# Editing a minibinder against a SiaC family protein

The target is a SiaC family regulatory phosphoprotein domain-containing protein from unclassified Bacteroidota.

Target sequence: MRKLIIDQTLNSPRVIFDPEINRFEISGESRPSDVATFYLEILKWFDDYASYLNKSQELKEPVVFNFDLEYFNSSSAKYILDFVKQIGDVRSKGKNLAIKWHYDKDDLDMLQVGHEMSKISRTPFDYVQKDIE

Starting binder sequence: MRRRGGGGRGRRRRLRRRWKRYRRDYRKRRDQLQALIELLKEEAASSSGEEAEELRESIEALKKKIERLEREFEREEAEYEREMAQ

In silico complex, binder last:
Amino acid sequence: MRKLIIDQTLNSPRVIFDPEINRFEISGESRPSDVATFYLEILKWFDDYASYLNKSQELKEPVVFNFDLEYFNSSSAKYILDFVKQIGDVRSKGKNLAIKWHYDKDDLDMLQVGHEMSKISRTPFDYVQKDIE
Amino acid sequence: MRRRGGGGRGRRRRLRRRWKRYRRDYRKRRDQLQALIELLKEEAASSSGEEAEELRESIEALKKKIERLEREFEREEAEYEREMAQ
């Protein structure tokens, strides 16, 4: 299964989706100038990954998608919710996938965004408070 | 050390820096909540029945939260202007 690696920019998050080392994270700020191109690459990768999981043996370890975003605008939020919904759909079919939603201890609005996305997608999140030292 | 001749200027510079940090944080919070409202509006437009109504209730609660945040900002702005006028 191919990995997806996207370098962070000032306007777009870093993406590291690497099944070989069981590492799945998206981090940074999200206000891409071409939001569709950025997120459709992620969604395409996940569609391929979901197909791979359907053909594979049962996962031995949980696959945890870490959302570690500092900020994202409304156009990004739409795609992030779509991605979360797709993770939730695969999870509901019995695959051992999970979502960890990271937030800074002083950014309770990001925690609230996570709660709303979890509710809309009908997918439970684990919440990780970051200790900013 | 004497801060007598520069005390007012130093105080104002410190106040301005603190105010700019506060204003930046306020704008980030407002913008993130507004992005969430826009997301919920799109979800509500593609939903119906109880699901759409729950989303509209969440939108209204978030709007009230932004209104409270804006009133707090207005109070802080007035205090800043008063302190700068001294």

All structures and binding outcomes described here are predicted by computation, and none has been measured experimentally.

## Round 1: L33Q

L33, in the binder's first helix, rests against target D109. Replacing it with glutamine is predicted to be neutral. Q33 lies against the same aspartate, which suggests that this contact does not require a hydrophobic side chain. The starting design remains the current lead.

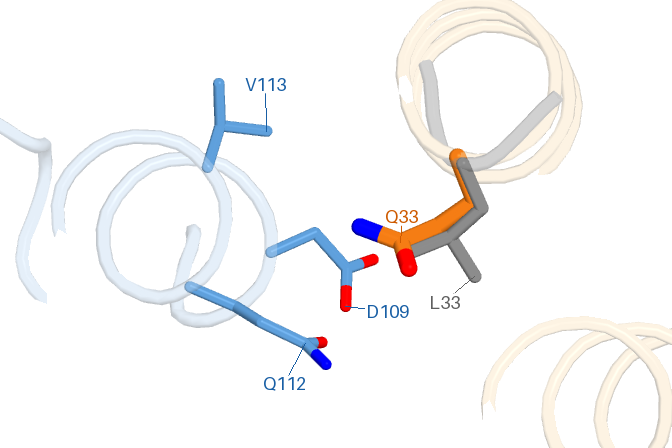
L33Q beside target D109, Q112 and V113, with the old side chain in gray, the new one in orange and target residues in blue. Here and below, any dashes link polar atoms that lie close in one sampled model; a bond that most other predictions lack is treated as absent in the text.

## Round 2: K65F

Phenylalanine replaces K65, a residue of the binder's second helix that forms a salt bridge with target D109 and a hydrogen bond with target Q112. The variant underperforms badly in silico and is dropped. No reliable bound arrangement emerges, so its contacts cannot be read. A plausible cause is that an aromatic ring can supply neither of the lysine's polar interactions.

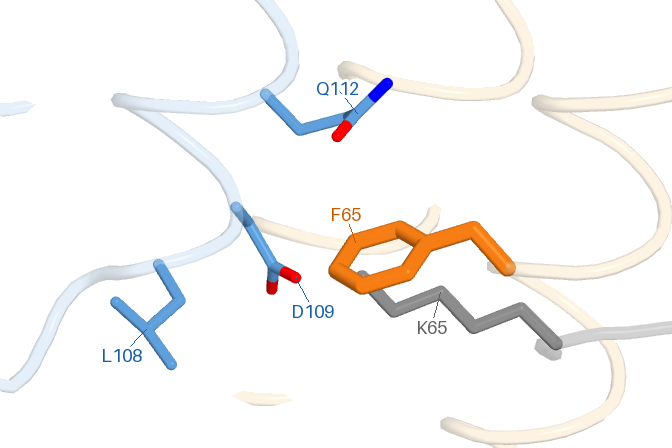
K65F shown with target L108, D109 and Q112.

## Round 3: E43L

In the binder's first helix, E43 lies against target L81 and I120 and pairs with the charge of target K85. Leucine here is predicted to be tolerated, without advantage, and is not kept. L43 retains only the I120 contact. Elsewhere, binder Q32 trades target V113 for F72 and M110, and binder L39 loses target M117. The K85 salt bridge appears dispensable.

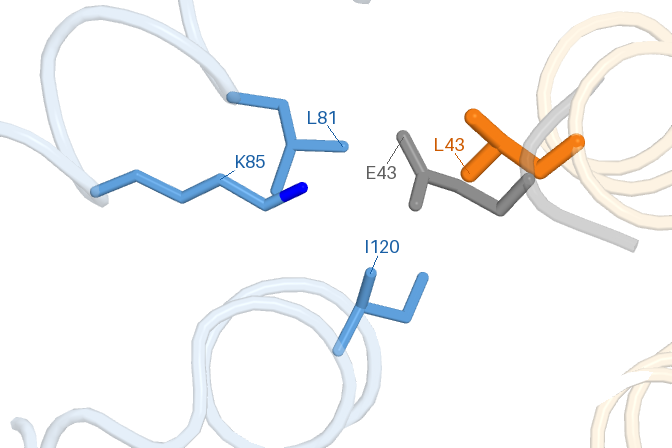
E43L with target L81, K85 and I120.

## Round 4: L62V

Binder L62, which only grazes target Q112 from the second helix, is shortened to valine. Predicted affinity is about the same, and the current lead stands. V62 still brushes Q112. Binder K65 loses its hydrogen bond to that residue, while binder S58 gains one to target E116, and binder R29 and Q32 settle against target D109 and M110, respectively. These shifts may offset one another.

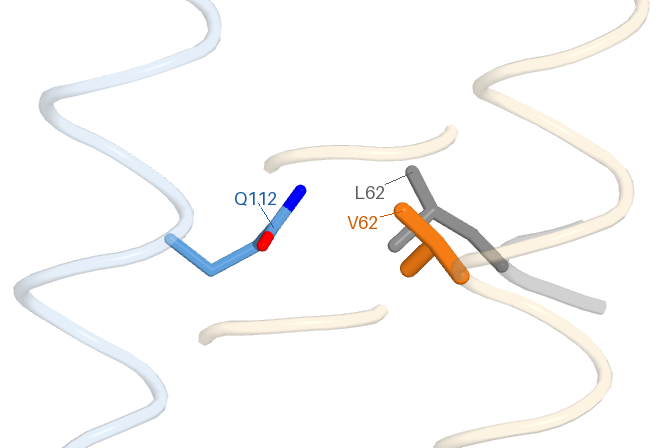
L62V next to target Q112.

## Round 5: K65Q

This edit puts glutamine in place of binder K65, the partner of target D109 and Q112. It is predicted to be harmless, though no improvement, so lysine stays. Q65 hydrogen-bonds to D109, with some repacking along the binder's first helix. Set beside K65F, this suggests that a polar partner for the aspartate can suffice even without a positive charge.

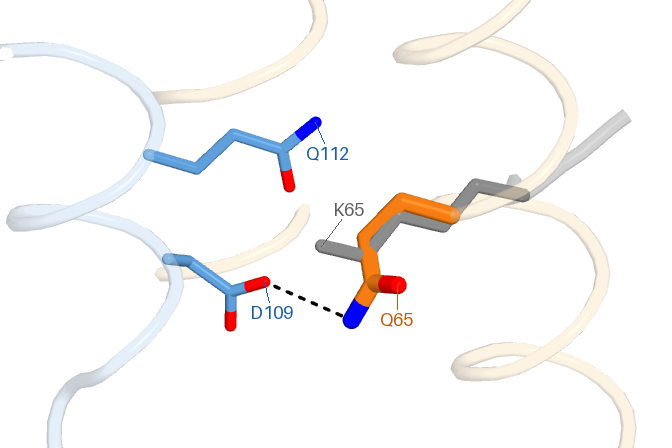
K65Q alongside target D109 and Q112.

## Round 6: Q32E

Q32, in the binder's first helix, contacts target Y71 and V113 and hydrogen-bonds to the backbone of target F72. Changing it to glutamate is predicted to be severely damaging, and the edit is discarded.

E32 loses those contacts and brings a negative charge close to target D107 and D109. Glutamate has nearly the shape of glutamine but lacks its hydrogen-bond-donating amide. The lost backbone bond and the charge repulsion probably both contribute.

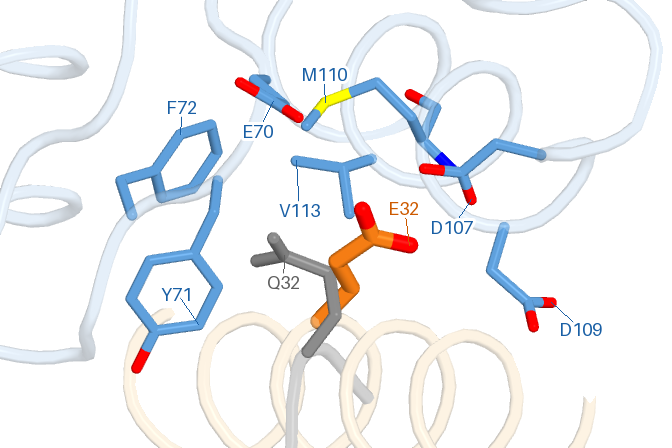
Q32E among target E70, Y71, F72, D107, D109, M110 and V113.

## Round 7: L69M

Methionine replaces L69, a residue of the binder's second helix with no persistent target contact. The variant outperforms the starting design in silico and becomes the current lead.

M69 makes only glancing contact with target D109, while binder Q32 gains packing against target F72 and M110. The flexible, unbranched methionine may let the helices seat more closely. However, Q32 gains the same contacts with E43L and K65Q, where it also loses target V113 and no benefit follows, so the contacts do not fully explain the result.

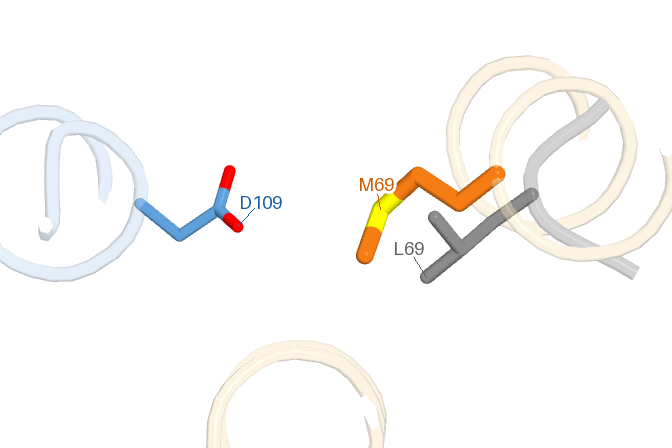
L69M near target D109.

## Round 8: L40Y

Binder L40 leans on target I120 from the first helix. With tyrosine in its place, predicted affinity is much lower, so leucine is retained. Y40 still touches I120 and adds both packing and a hydrogen bond with target E116. Meanwhile, binder Q32 loses target M110 and binder A35 loses target N73. The larger ring likely makes its local contacts at the expense of the fit farther along the helix.

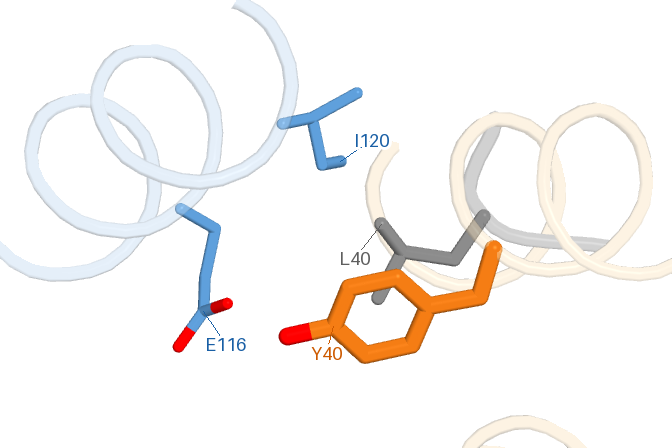
L40Y with target E116 and I120.

## Round 9: L39I

L39, in the binder's first helix, nestles among target A77, K78, L81 and M117. Its isomer isoleucine is predicted to be neutral and is not carried forward. I39 reaches the same residues, while binder K28 gains a salt bridge to target E29 and binder A35 loses target N73. This largely nonpolar patch seems to accept either branching pattern when size and hydrophobicity are preserved.

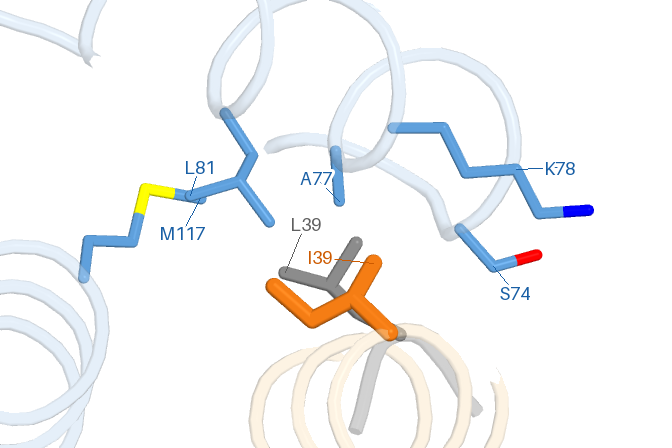
L39I amid target S74, A77, K78, L81 and M117.

## Round 10: L33Y

Tyrosine is substituted for binder L33, which sits against target D109. The edit is predicted to be strongly deleterious and is rejected. Y33 hydrogen-bonds to D109 and also reaches target Q112, and binder K28 pairs with target E29. Yet binder Q32 loses its packing with target F72 and M110, and binder A35 parts from target N73. Since glutamine is tolerated at position 33, the ring's bulk is a likelier cause than its polar hydroxyl.

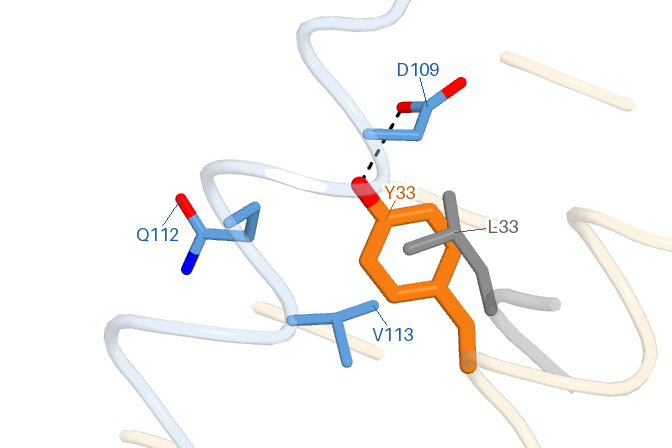
L33Y beside target D109, Q112 and V113.

## Round 11: K20R

K20 lies in the binder's first helix and has no lasting contact with the target. Exchanging it for arginine leaves predicted affinity essentially unchanged, and the current lead stays. R20 finds no steady partner either, as might be expected of a charge-preserving edit away from the interface.

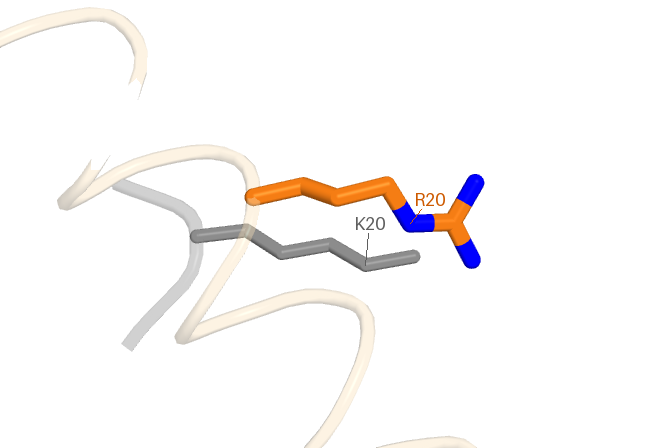
K20R, with no target residue near enough to draw.

## Round 12: S58R

Binder S58, in light contact with target E116 and K119 from the second helix, becomes arginine. The change is predicted to be neutral and is not adopted. R58 forms a salt bridge with E116 but also approaches the positive K119, and binder E43 loses target L81. Attraction and repulsion may roughly cancel on this patch of mixed charge.

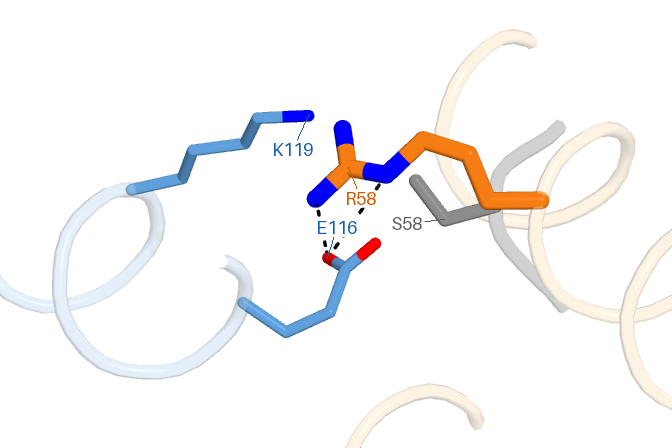
S58R with target E116 and K119.

## Round 13: K28F

In the current lead, K28 of the first helix lies along target Y71. A phenylalanine here is predicted to be very harmful, and lysine is kept. F28 touches both Y71 and target E29, while binder L39 loses target A77. The likely difficulty is electrostatic: lysine pairs with target D107 in the starting design and with E29 in some variants, whereas a nonpolar ring offers these acidic neighbors no countercharge.

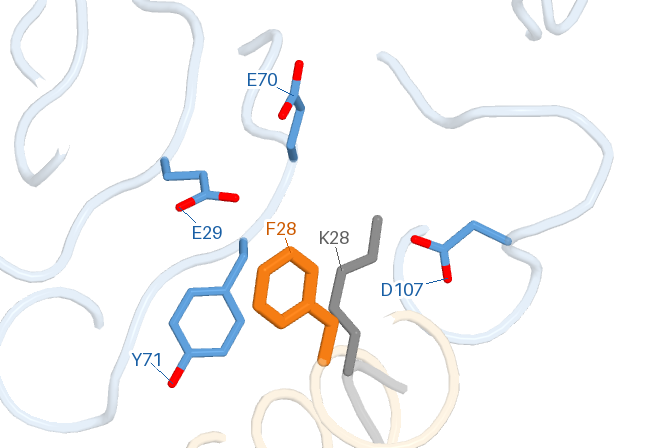
K28F among target E29, E70, Y71 and D107.

## Round 14: L39N

Asparagine takes the place of binder L39 amid target A77, K78, L81 and M117. This variant underperforms the current lead by a wide margin in silico and is set aside. N39 reaches only A77. Together with the tolerated isoleucine, the result suggests that the site needs a sizable hydrophobic side chain. A short amide fills less space and is costly to remove from water.

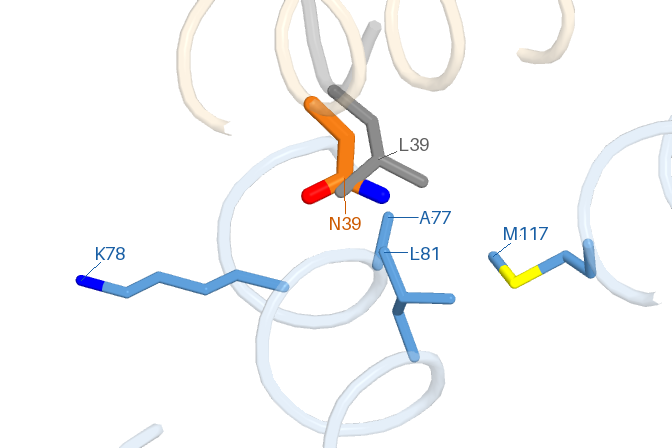
L39N shown with target A77, K78, L81 and M117.

## Round 15: K65R

Binder K65, with its salt bridge to target D109 and hydrogen bond to target Q112, is changed to arginine. The edit is predicted to be beneficial, and the current lead now carries L69M/K65R.

R65 keeps the salt bridge but not the Q112 bond, and binder R29 gains contact with target D107. Arginine's broad guanidinium group may engage the carboxylate with better geometry than lysine does. That reading fits the series at this position, in which glutamine, lysine and arginine can all donate hydrogen bonds to D109 and phenylalanine cannot.

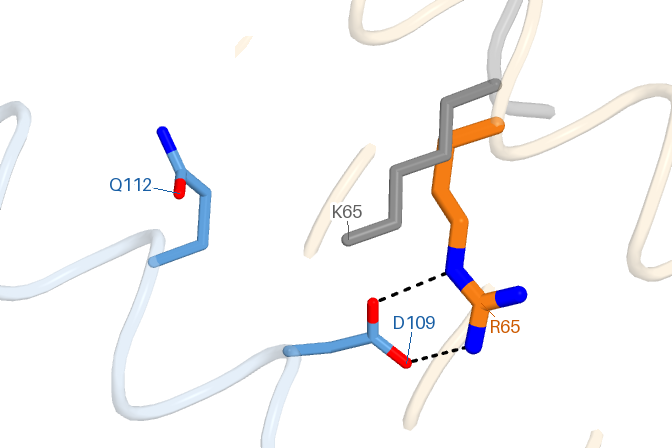
K65R next to target D109 and Q112.

## Round 16: E51D

E51, in the binder's second helix, forms a salt bridge with target R122. Shortening it to aspartate is predicted to be harmless but brings no gain, so glutamate stays. D51 preserves the pairing, perhaps because the long arginine, on a target loop, can adjust to a shorter partner.

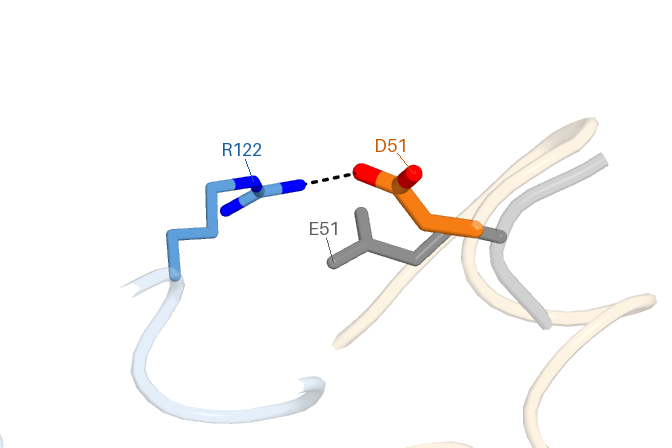
E51D with target R122.

## Round 17: L40Y

Tyrosine again replaces binder L40 against target I120, now in a design containing R65. Predicted affinity is far lower, and the edit is dropped. Y40 touches and hydrogen-bonds to target E116 but this time leaves I120. Binder R29 loses target D107, and binder Q32 loses its packing with target Y71 and F72. In both backgrounds, the ring appears to disturb the interface around Q32, two helical turns away.

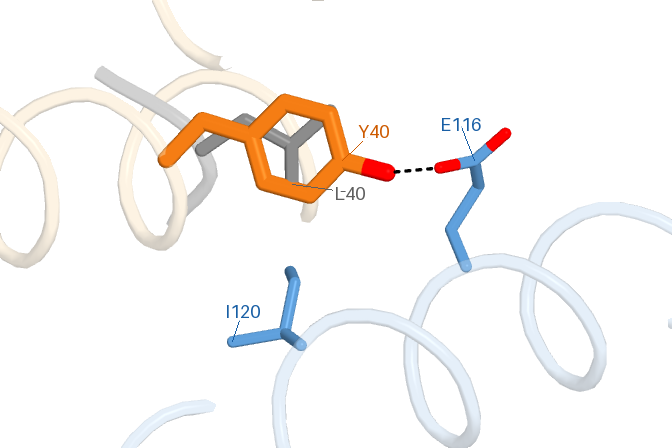
L40Y alongside target E116 and I120.

## Round 18: R2N

R2 sits in a loop at the binder's amino terminus, without a stable target contact. An edit to asparagine is predicted to be neutral, leaving the current lead in place. N2 likewise has no steady partner, so this charge probably matters little to recognition.

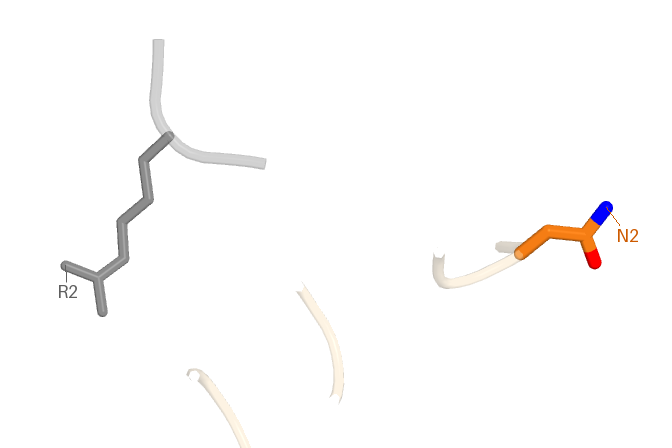
R2N, with the old binder overlaid on the new pose and no target residue close enough to draw.

## Round 19: E42F

Binder E42, in the first helix, both lies against target K78 and forms a salt bridge with it. Phenylalanine is predicted to be tolerated, without improvement, and is not kept. F42 gives up the charge pair but still touches K78. Contact between the ring and the lysine's hydrocarbon stem may compensate, or the salt bridge may contribute little.

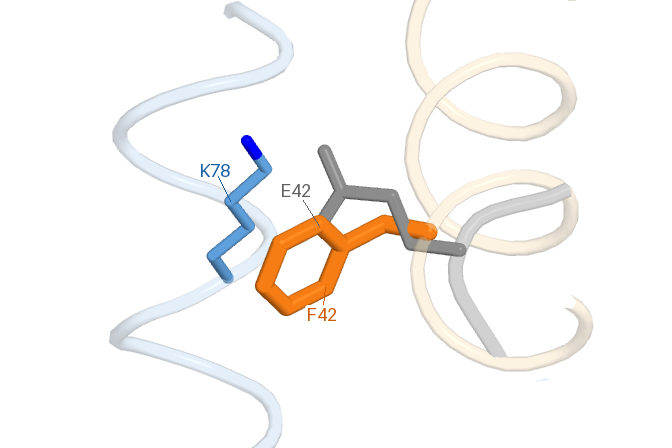
E42F beside target K78.

## The final design: L69M/K65R

The best design overall carries L69M/K65R, both in the second helix, and greatly outperforms the starting design in silico. Its interface is predicted with confidence.

Final binder sequence: MRRRGGGGRGRRRRLRRRWKRYRRDYRKRRDQLQALIELLKEEAASSSGEEAEELRESIEALKKRIERMEREFEREEAEYEREMAQ

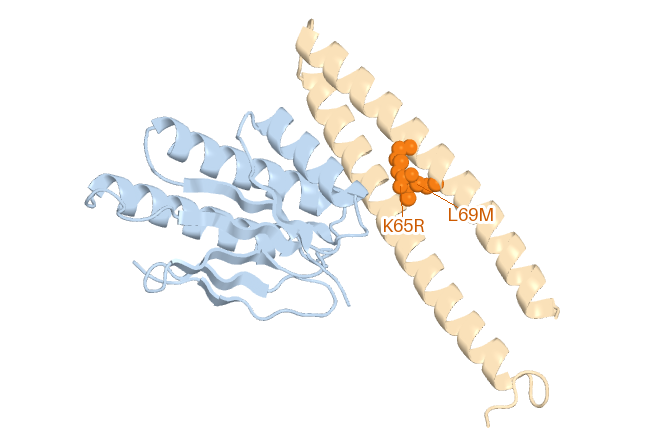
The whole final complex, with the target in pale blue, the binder in pale orange and the side chains changed by L69M/K65R as orange spheres.

## What this target wants from a binder

The predictions favor a first helix anchored at binder positions 32 and 39. Glutamine at 32 bonds to the backbone of target F72 without bringing negative charge near target D107 and D109. Leucine or isoleucine at 39 covers the patch formed by target A77, K78, L81 and M117. Around these anchors, the preferred binder residues are lysine at 28, leucine or glutamine at 33, and leucine at 40.

On the second helix, the predictions favor a hydrogen-bond donor at 65 facing target D109, with arginine the best of those tried. They also prefer methionine to leucine at 69, for less certain reasons. The salt bridges from binder E42 and E43 can each be given up at little predicted cost, and either acidic residue serves at 51.

The edits to avoid, by these predictions, are an acid at binder position 32, a short polar residue at 39, phenylalanine at 28 or 65, and tyrosine at 33 or 40. Those tyrosines gain hydrogen bonds yet sharply lower predicted affinity, so preserving the fit of the whole helix appears to matter more than adding a local contact.